Side-chain replacements in a nanobody against YoeB

The target is the putative mRNA interferase YoeB from Methylobacter sp.: MISFEQQGWEDYLFWQQTDKTKIKRINQLIRDIQRDPFDGIGKPEALRHGLTGLWSRRIDDEHRLIYSVNDKKIIIAQCRYHYGD

The starting nanobody, numbered sequentially along its chain, is: QVQLVESGGGLVQPGGSLRLSCAASGIKNGLIVPGWYRQAPGKQRELVARSLFTSFIEYADSVKGRFTISRDNDKSTVYLQMNSLKPEDTAVYYCNIVSWGGRPGDEYDSWGQGTQVTVSS

In silico complex, binder last:
Amino acid sequence: MISFEQQGWEDYLFWQQTDKTKIKRINQLIRDIQRDPFDGIGKPEALRHGLTGLWSRRIDDEHRLIYSVNDKKIIIAQCRYHYGD
Amino acid sequence: QVQLVESGGGLVQPGGSLRLSCAASGIKNGLIVPGWYRQAPGKQRELVARSLFTSFIEYADSVKGRFTISRDNDKSTVYLQMNSLKPEDTAVYYCNIVSWGGRPGDEYDSWGQGTQVTVSS
């Protein structure tokens, strides 16, 4: 099961309105996460320190797809780099 | 430079309430994970609350149902609402923000100086 947190959903909608190439890549990553959350395309990486519980896959050089895998749920937390604020 | 300024601590009677605030400035990275930790005398620092995102919040068992972490993105402020306070809650409370720019090893971990909460009759 795939679900989006608010920030992840806002990022997804941002890409839908601004860059279809990013949407295609993100969809490809999500499909591969569903197949195997811990191995596959986009250089999957478990985050450490205060970010434990989150995983990363590369969208491009700047942007990452950030997700968690919890009790068979995949939650998309973020899919766009955010400069602080 | 990330700076965290805590406020709202103090002396309160058992059963009372306090609201801690943590004003953040200089945060430059995209993923932001705010949290609160506490350290009582003679004990190690322990997690109180951590918000990975709005629907994935971790609380220490001892505070579940009594404490609520929240944030106001417009003010760059993280809060801890503490209700039904007990003497066991007496500790220095620390604001923590982890931010991550999107590259391995790019995590930036910021801590406040701490604010004392004392629950005593």

All structures and binding changes here come from computational prediction and scoring, not from laboratory measurement.

The first variant changes F to T at position 53, in CDR2, where the nanobody's ring lies against target residues E5, L54, I75 and A77. The replacement is predicted to strengthen binding, and the variant becomes the working design. T53 keeps only E5 and I75, but its neighbors gain contacts, including a backbone hydrogen bond from nanobody T54 to target E5. The smaller side chain probably lets the loop settle closer.

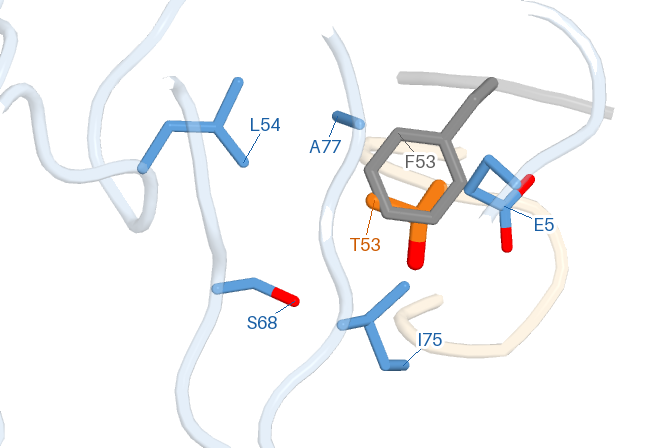
F to T at position 53, with the old side chain gray, the new one orange, and target E5, L54, S68, I75 and A77 blue. In every panel, a dashed line is a polar contact in that particular model; the text counts only contacts that most of the models share.

Nanobody R50 hydrogen bonds to the backbone of target G50 and T52. With R to Y at position 50, the variant is far inferior by the score, and R50 stays. No reliable binding arrangement emerges. A rigid aromatic ring presumably cannot reproduce arginine's reach and multiple hydrogen bond donors.

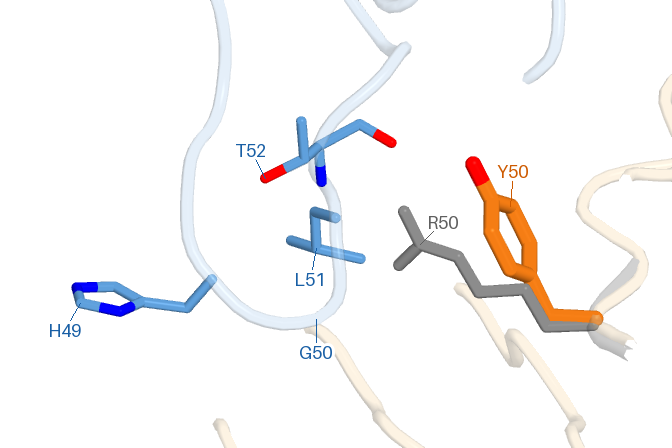
R to Y at position 50, overlaid on the earlier pose beside target H49, G50, L51 and T52.

In CDR3, W to Y at position 100 alters a ring resting on the target's hydrophobic L47, L51 and I66. This is expected to help and is carried forward. Y100 retains all three partners, while nanobody K28 and D106 gain contact with target Y83. The smaller ring may cover the patch while letting its surroundings fit better.

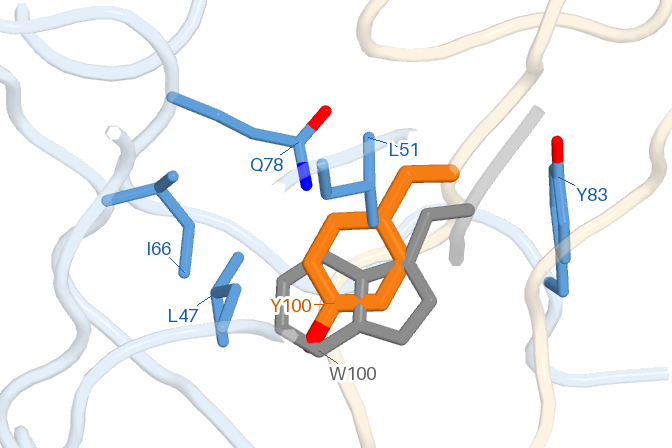
W to Y at position 100, among target L47, L51, I66, Q78 and Y83.

The next replacement, L to H at position 52, involves a leucine lying along target residues L51 through L54. Predicted binding weakens, so leucine remains. H52 forms a hydrogen bond to the backbone of target T52, but the packing disappears, as do nanobody R50's bonds to the target backbone. The new polar contact apparently cannot repay those losses.

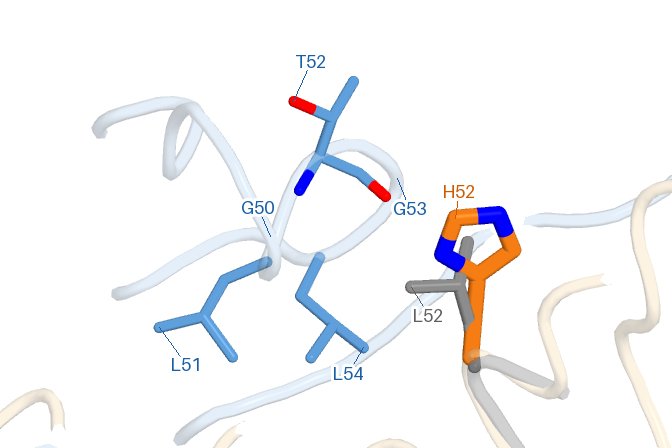
L to H at position 52, beside the target loop from G50 to L54.

Nanobody F56 touches target G53, S68 and N70. Changing F to Q at position 56 gives a variant that is superior by the score and becomes the working design. Q56 still rests against N70 and now hydrogen bonds to S68. An amide likely suits this polar surface better than a phenyl ring does.

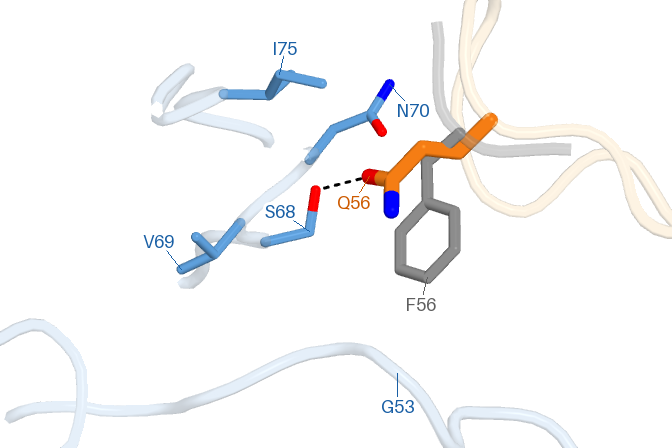
F to Q at position 56, near target G53, S68 and N70.

G to R at position 102 puts a long, charged side chain where glycine only grazes target R64, Q78 and Y81. It is expected to hurt greatly and is dropped. R102 leans on Y81, but nanobody Y100 and G101 lose their backbone hydrogen bonds to target Y83 and H82. The loop may need glycine's small size or flexibility.

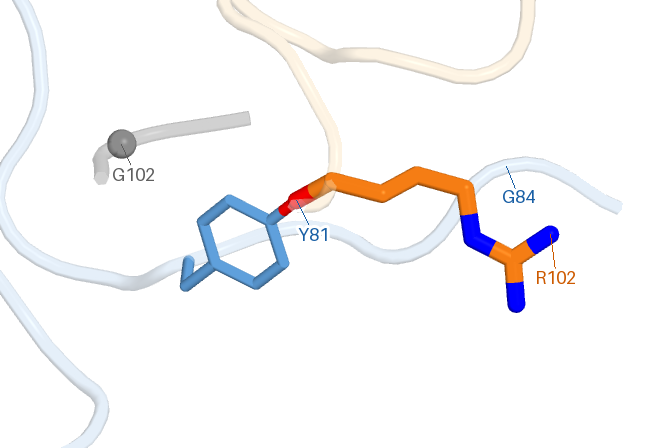
G to R at position 102, near target Y81 and G84, with the old binder overlaid on the new pose.

V to A at position 98 trims a side chain that sits against target G50 and L51. Binding is predicted to weaken sharply, and valine is retained. The variant cannot be placed on the target with confidence, which suggests that valine's branched carbons supply important packing.

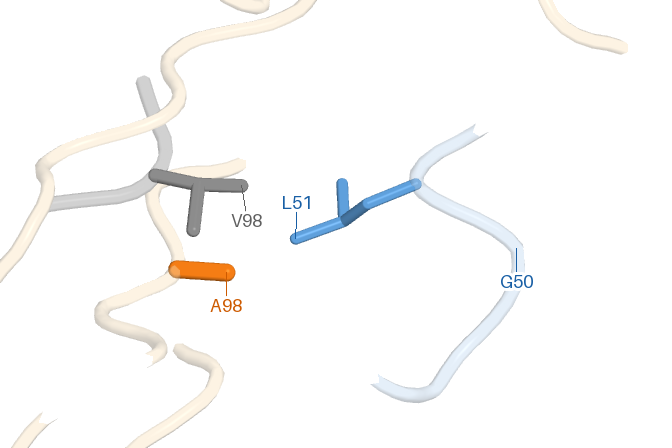
V to A at position 98, beside target G50 and L51.

Nanobody E107 makes only marginal contact with target L51. Reversing its charge, E to R at position 107, proves far inferior by the score and is discarded. No dependable complex is predicted. So slight a contact does not explain the loss, though an effect on charge balance or loop shape is possible.

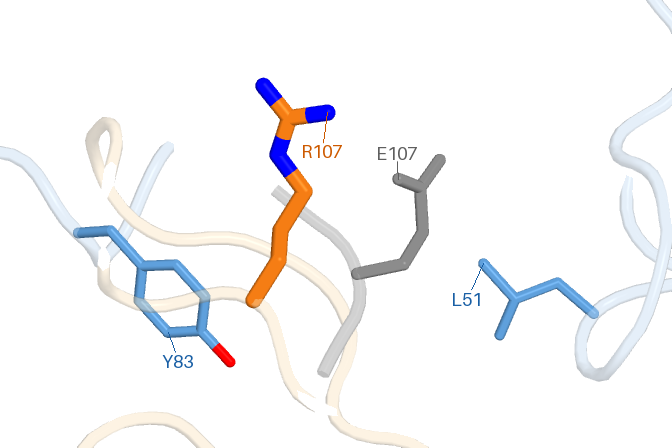
E to R at position 107, overlaid on the earlier pose near target L51 and Y83.

Y to F at position 100 removes the hydroxyl from the ring covering target L47, L51 and I66. Predicted binding is essentially unchanged, and the working design keeps tyrosine. F100 preserves both that packing and the backbone hydrogen bond to target Y83, so the hydroxyl appears dispensable.

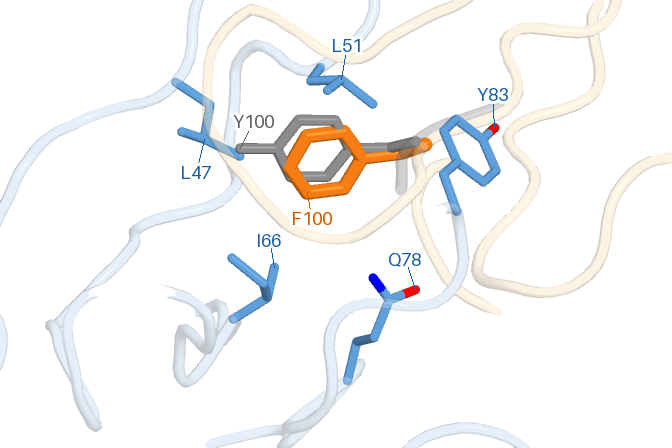
Y to F at position 100, among target L47, L51, I66, Q78 and Y83.

Nanobody D106 hydrogen bonds to target Y81 and lies against both Y81 and Y83. Replacing it, D to L at position 106, is expected to hurt, so aspartate stays. L106 finds no stable partner, and the backbone bonds of nanobody Y100 and G101 are lost. Leucine's side chain cannot accept the hydrogen bond that probably helps position this loop.

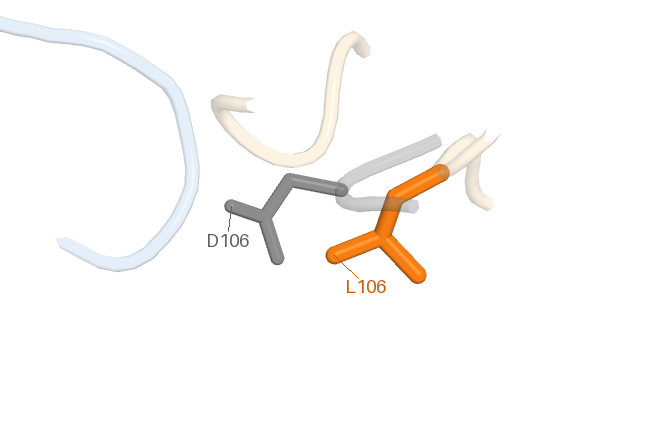
D to L at position 106, with the old binder overlaid on the new pose and no target residue near enough to draw.

S to N at position 55 enlarges a residue that just brushes target N70 and I75. The variant is about level by the score, and serine remains. N55 gains a backbone hydrogen bond with N70, which may merely replace a bond to water.

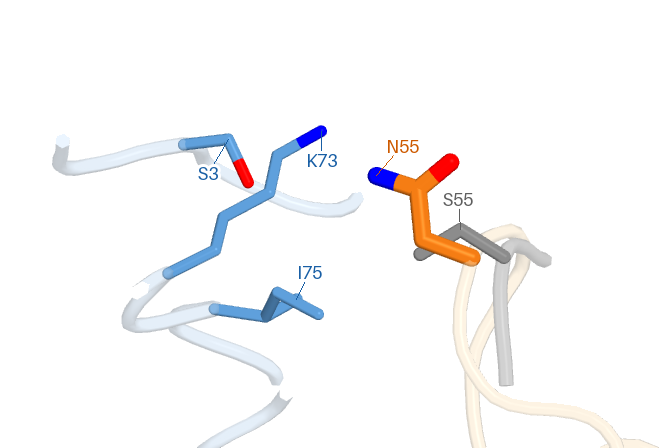
S to N at position 55, near target S3, K73 and I75.

Y to R at position 100 exchanges the ring on target L47, L51 and I66 for a flexible, charged chain. A large weakening of binding is predicted, and tyrosine is kept. R100 reaches the leucines but loses I66 and the backbone bond to target Y83. Since all three aromatic residues fare better here, the patch seems to prefer an uncharged ring.

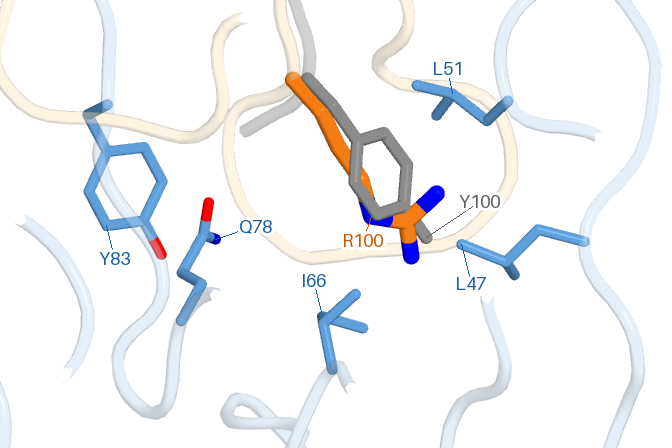
Y to R at position 100, among target L47, L51, I66, Q78 and Y83.

The backbone of nanobody G101 hydrogen bonds to that of target H82. G to L at position 101 is inferior by the score and is not adopted. L101 keeps that bond, adds a backbone bond to target Q78 and touches Y81 through Y83. However, nanobody K28, Y100 and D106 all lose contacts with Y83, so the added bulk may displace more useful interactions.

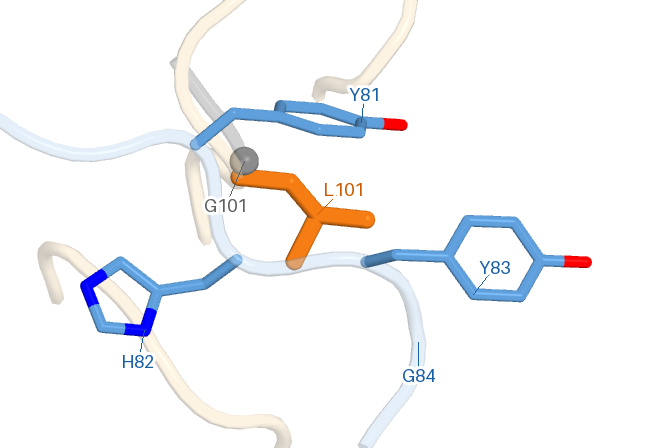
G to L at position 101, beside target Y81, H82, Y83 and G84.

R to N at position 50 shortens and neutralizes the side chain that bonds to the backbone of target G50 and T52. This is expected to hurt severely, and arginine stays. As with tyrosine, no trustworthy placement is found. Hydrogen bonding ability alone seems insufficient without arginine's length or charge.

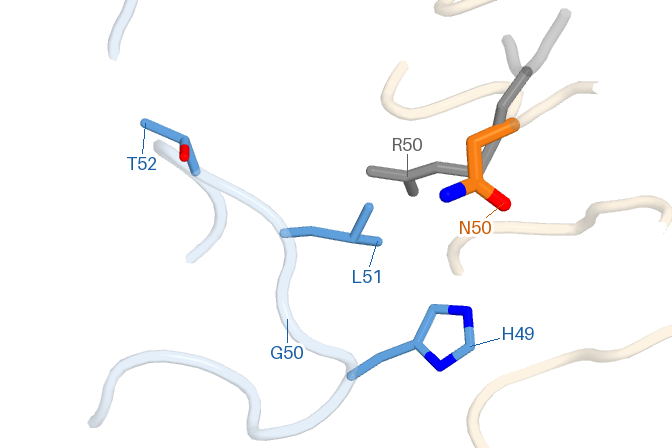
R to N at position 50, beside target H49, G50, L51 and T52.

T to P at position 54 replaces a residue that holds target E5 through packing and through both backbone and side-chain hydrogen bonds. It is predicted to weaken binding and is set aside. P54 still touches E5 but has neither an amide hydrogen nor a hydroxyl to donate. Nanobody T53 and S55 bond to E5 instead, apparently without making up for this and for lost contacts with target I75, N70 and Y83.

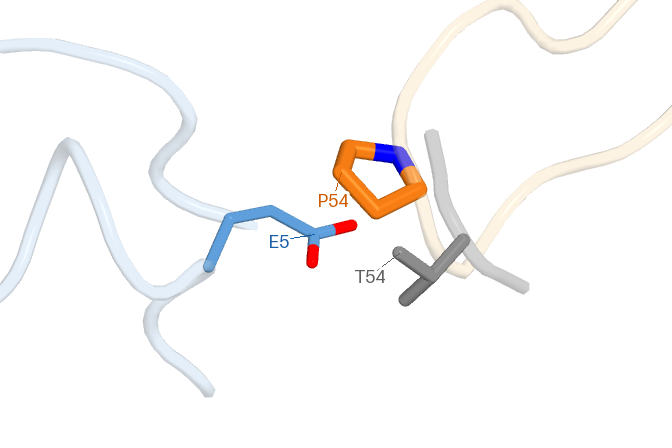
T to P at position 54, beside target E5.

Nanobody R103 rests against target E62 and Y81. R to K at position 103 is expected to make little difference, and arginine is retained. K103 touches the same residues, suggesting that either long, positive side chain serves.

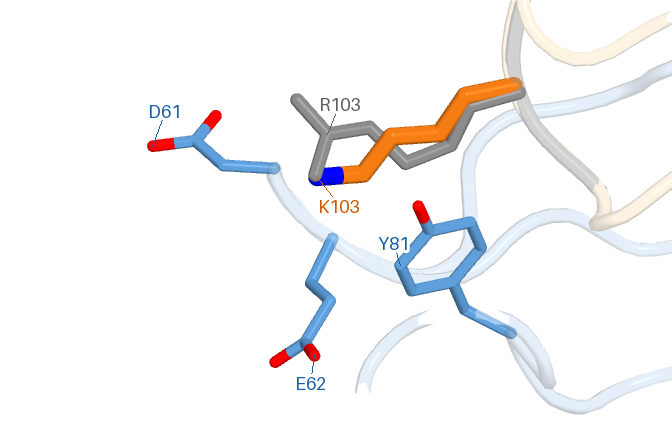
R to K at position 103, near target D61, E62 and Y81.

The best design overall carries F to T at position 53, F to Q at position 56 and W to Y at position 100. It is far superior to the starting nanobody by the score, although its interface is predicted with only moderate confidence. Its sequence is: QVQLVESGGGLVQPGGSLRLSCAASGIKNGLIVPGWYRQAPGKQRELVARSLTTSQIEYADSVKGRFTISRDNDKSTVYLQMNSLKPEDTAVYYCNIVSYGGRPGDEYDSWGQGTQVTVSS

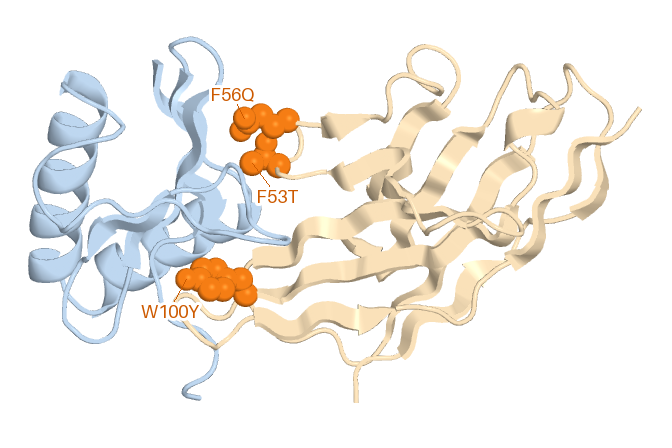
The final complex, with the target pale blue, the nanobody pale orange and side chains that differ from the start as orange spheres.

Against this target, the predictions favor a binder that covers the hydrophobic patch around target L47, L51 and I66 with Y or F at position 100, supported by V at 98. Along the target loop from G50 to L54, they favor R at binder position 50 for hydrogen bonds to the backbone and L at 52 for packing. Near target E5, S68 and N70, they prefer polar residues: T at 53 and 54, and Q at 56. The target's Y81 to Y83 segment is best met by glycines at 101 and 102 and an aspartate at 106.

Binder position 55 tolerates S or N and position 103 tolerates R or K, while E is favored over R at 107 for unclear reasons. The predictions argue against charge on the hydrophobic patch, large rings at 53 and 56, proline at 54 and bulky replacements of the two glycines, even when these add contacts of their own.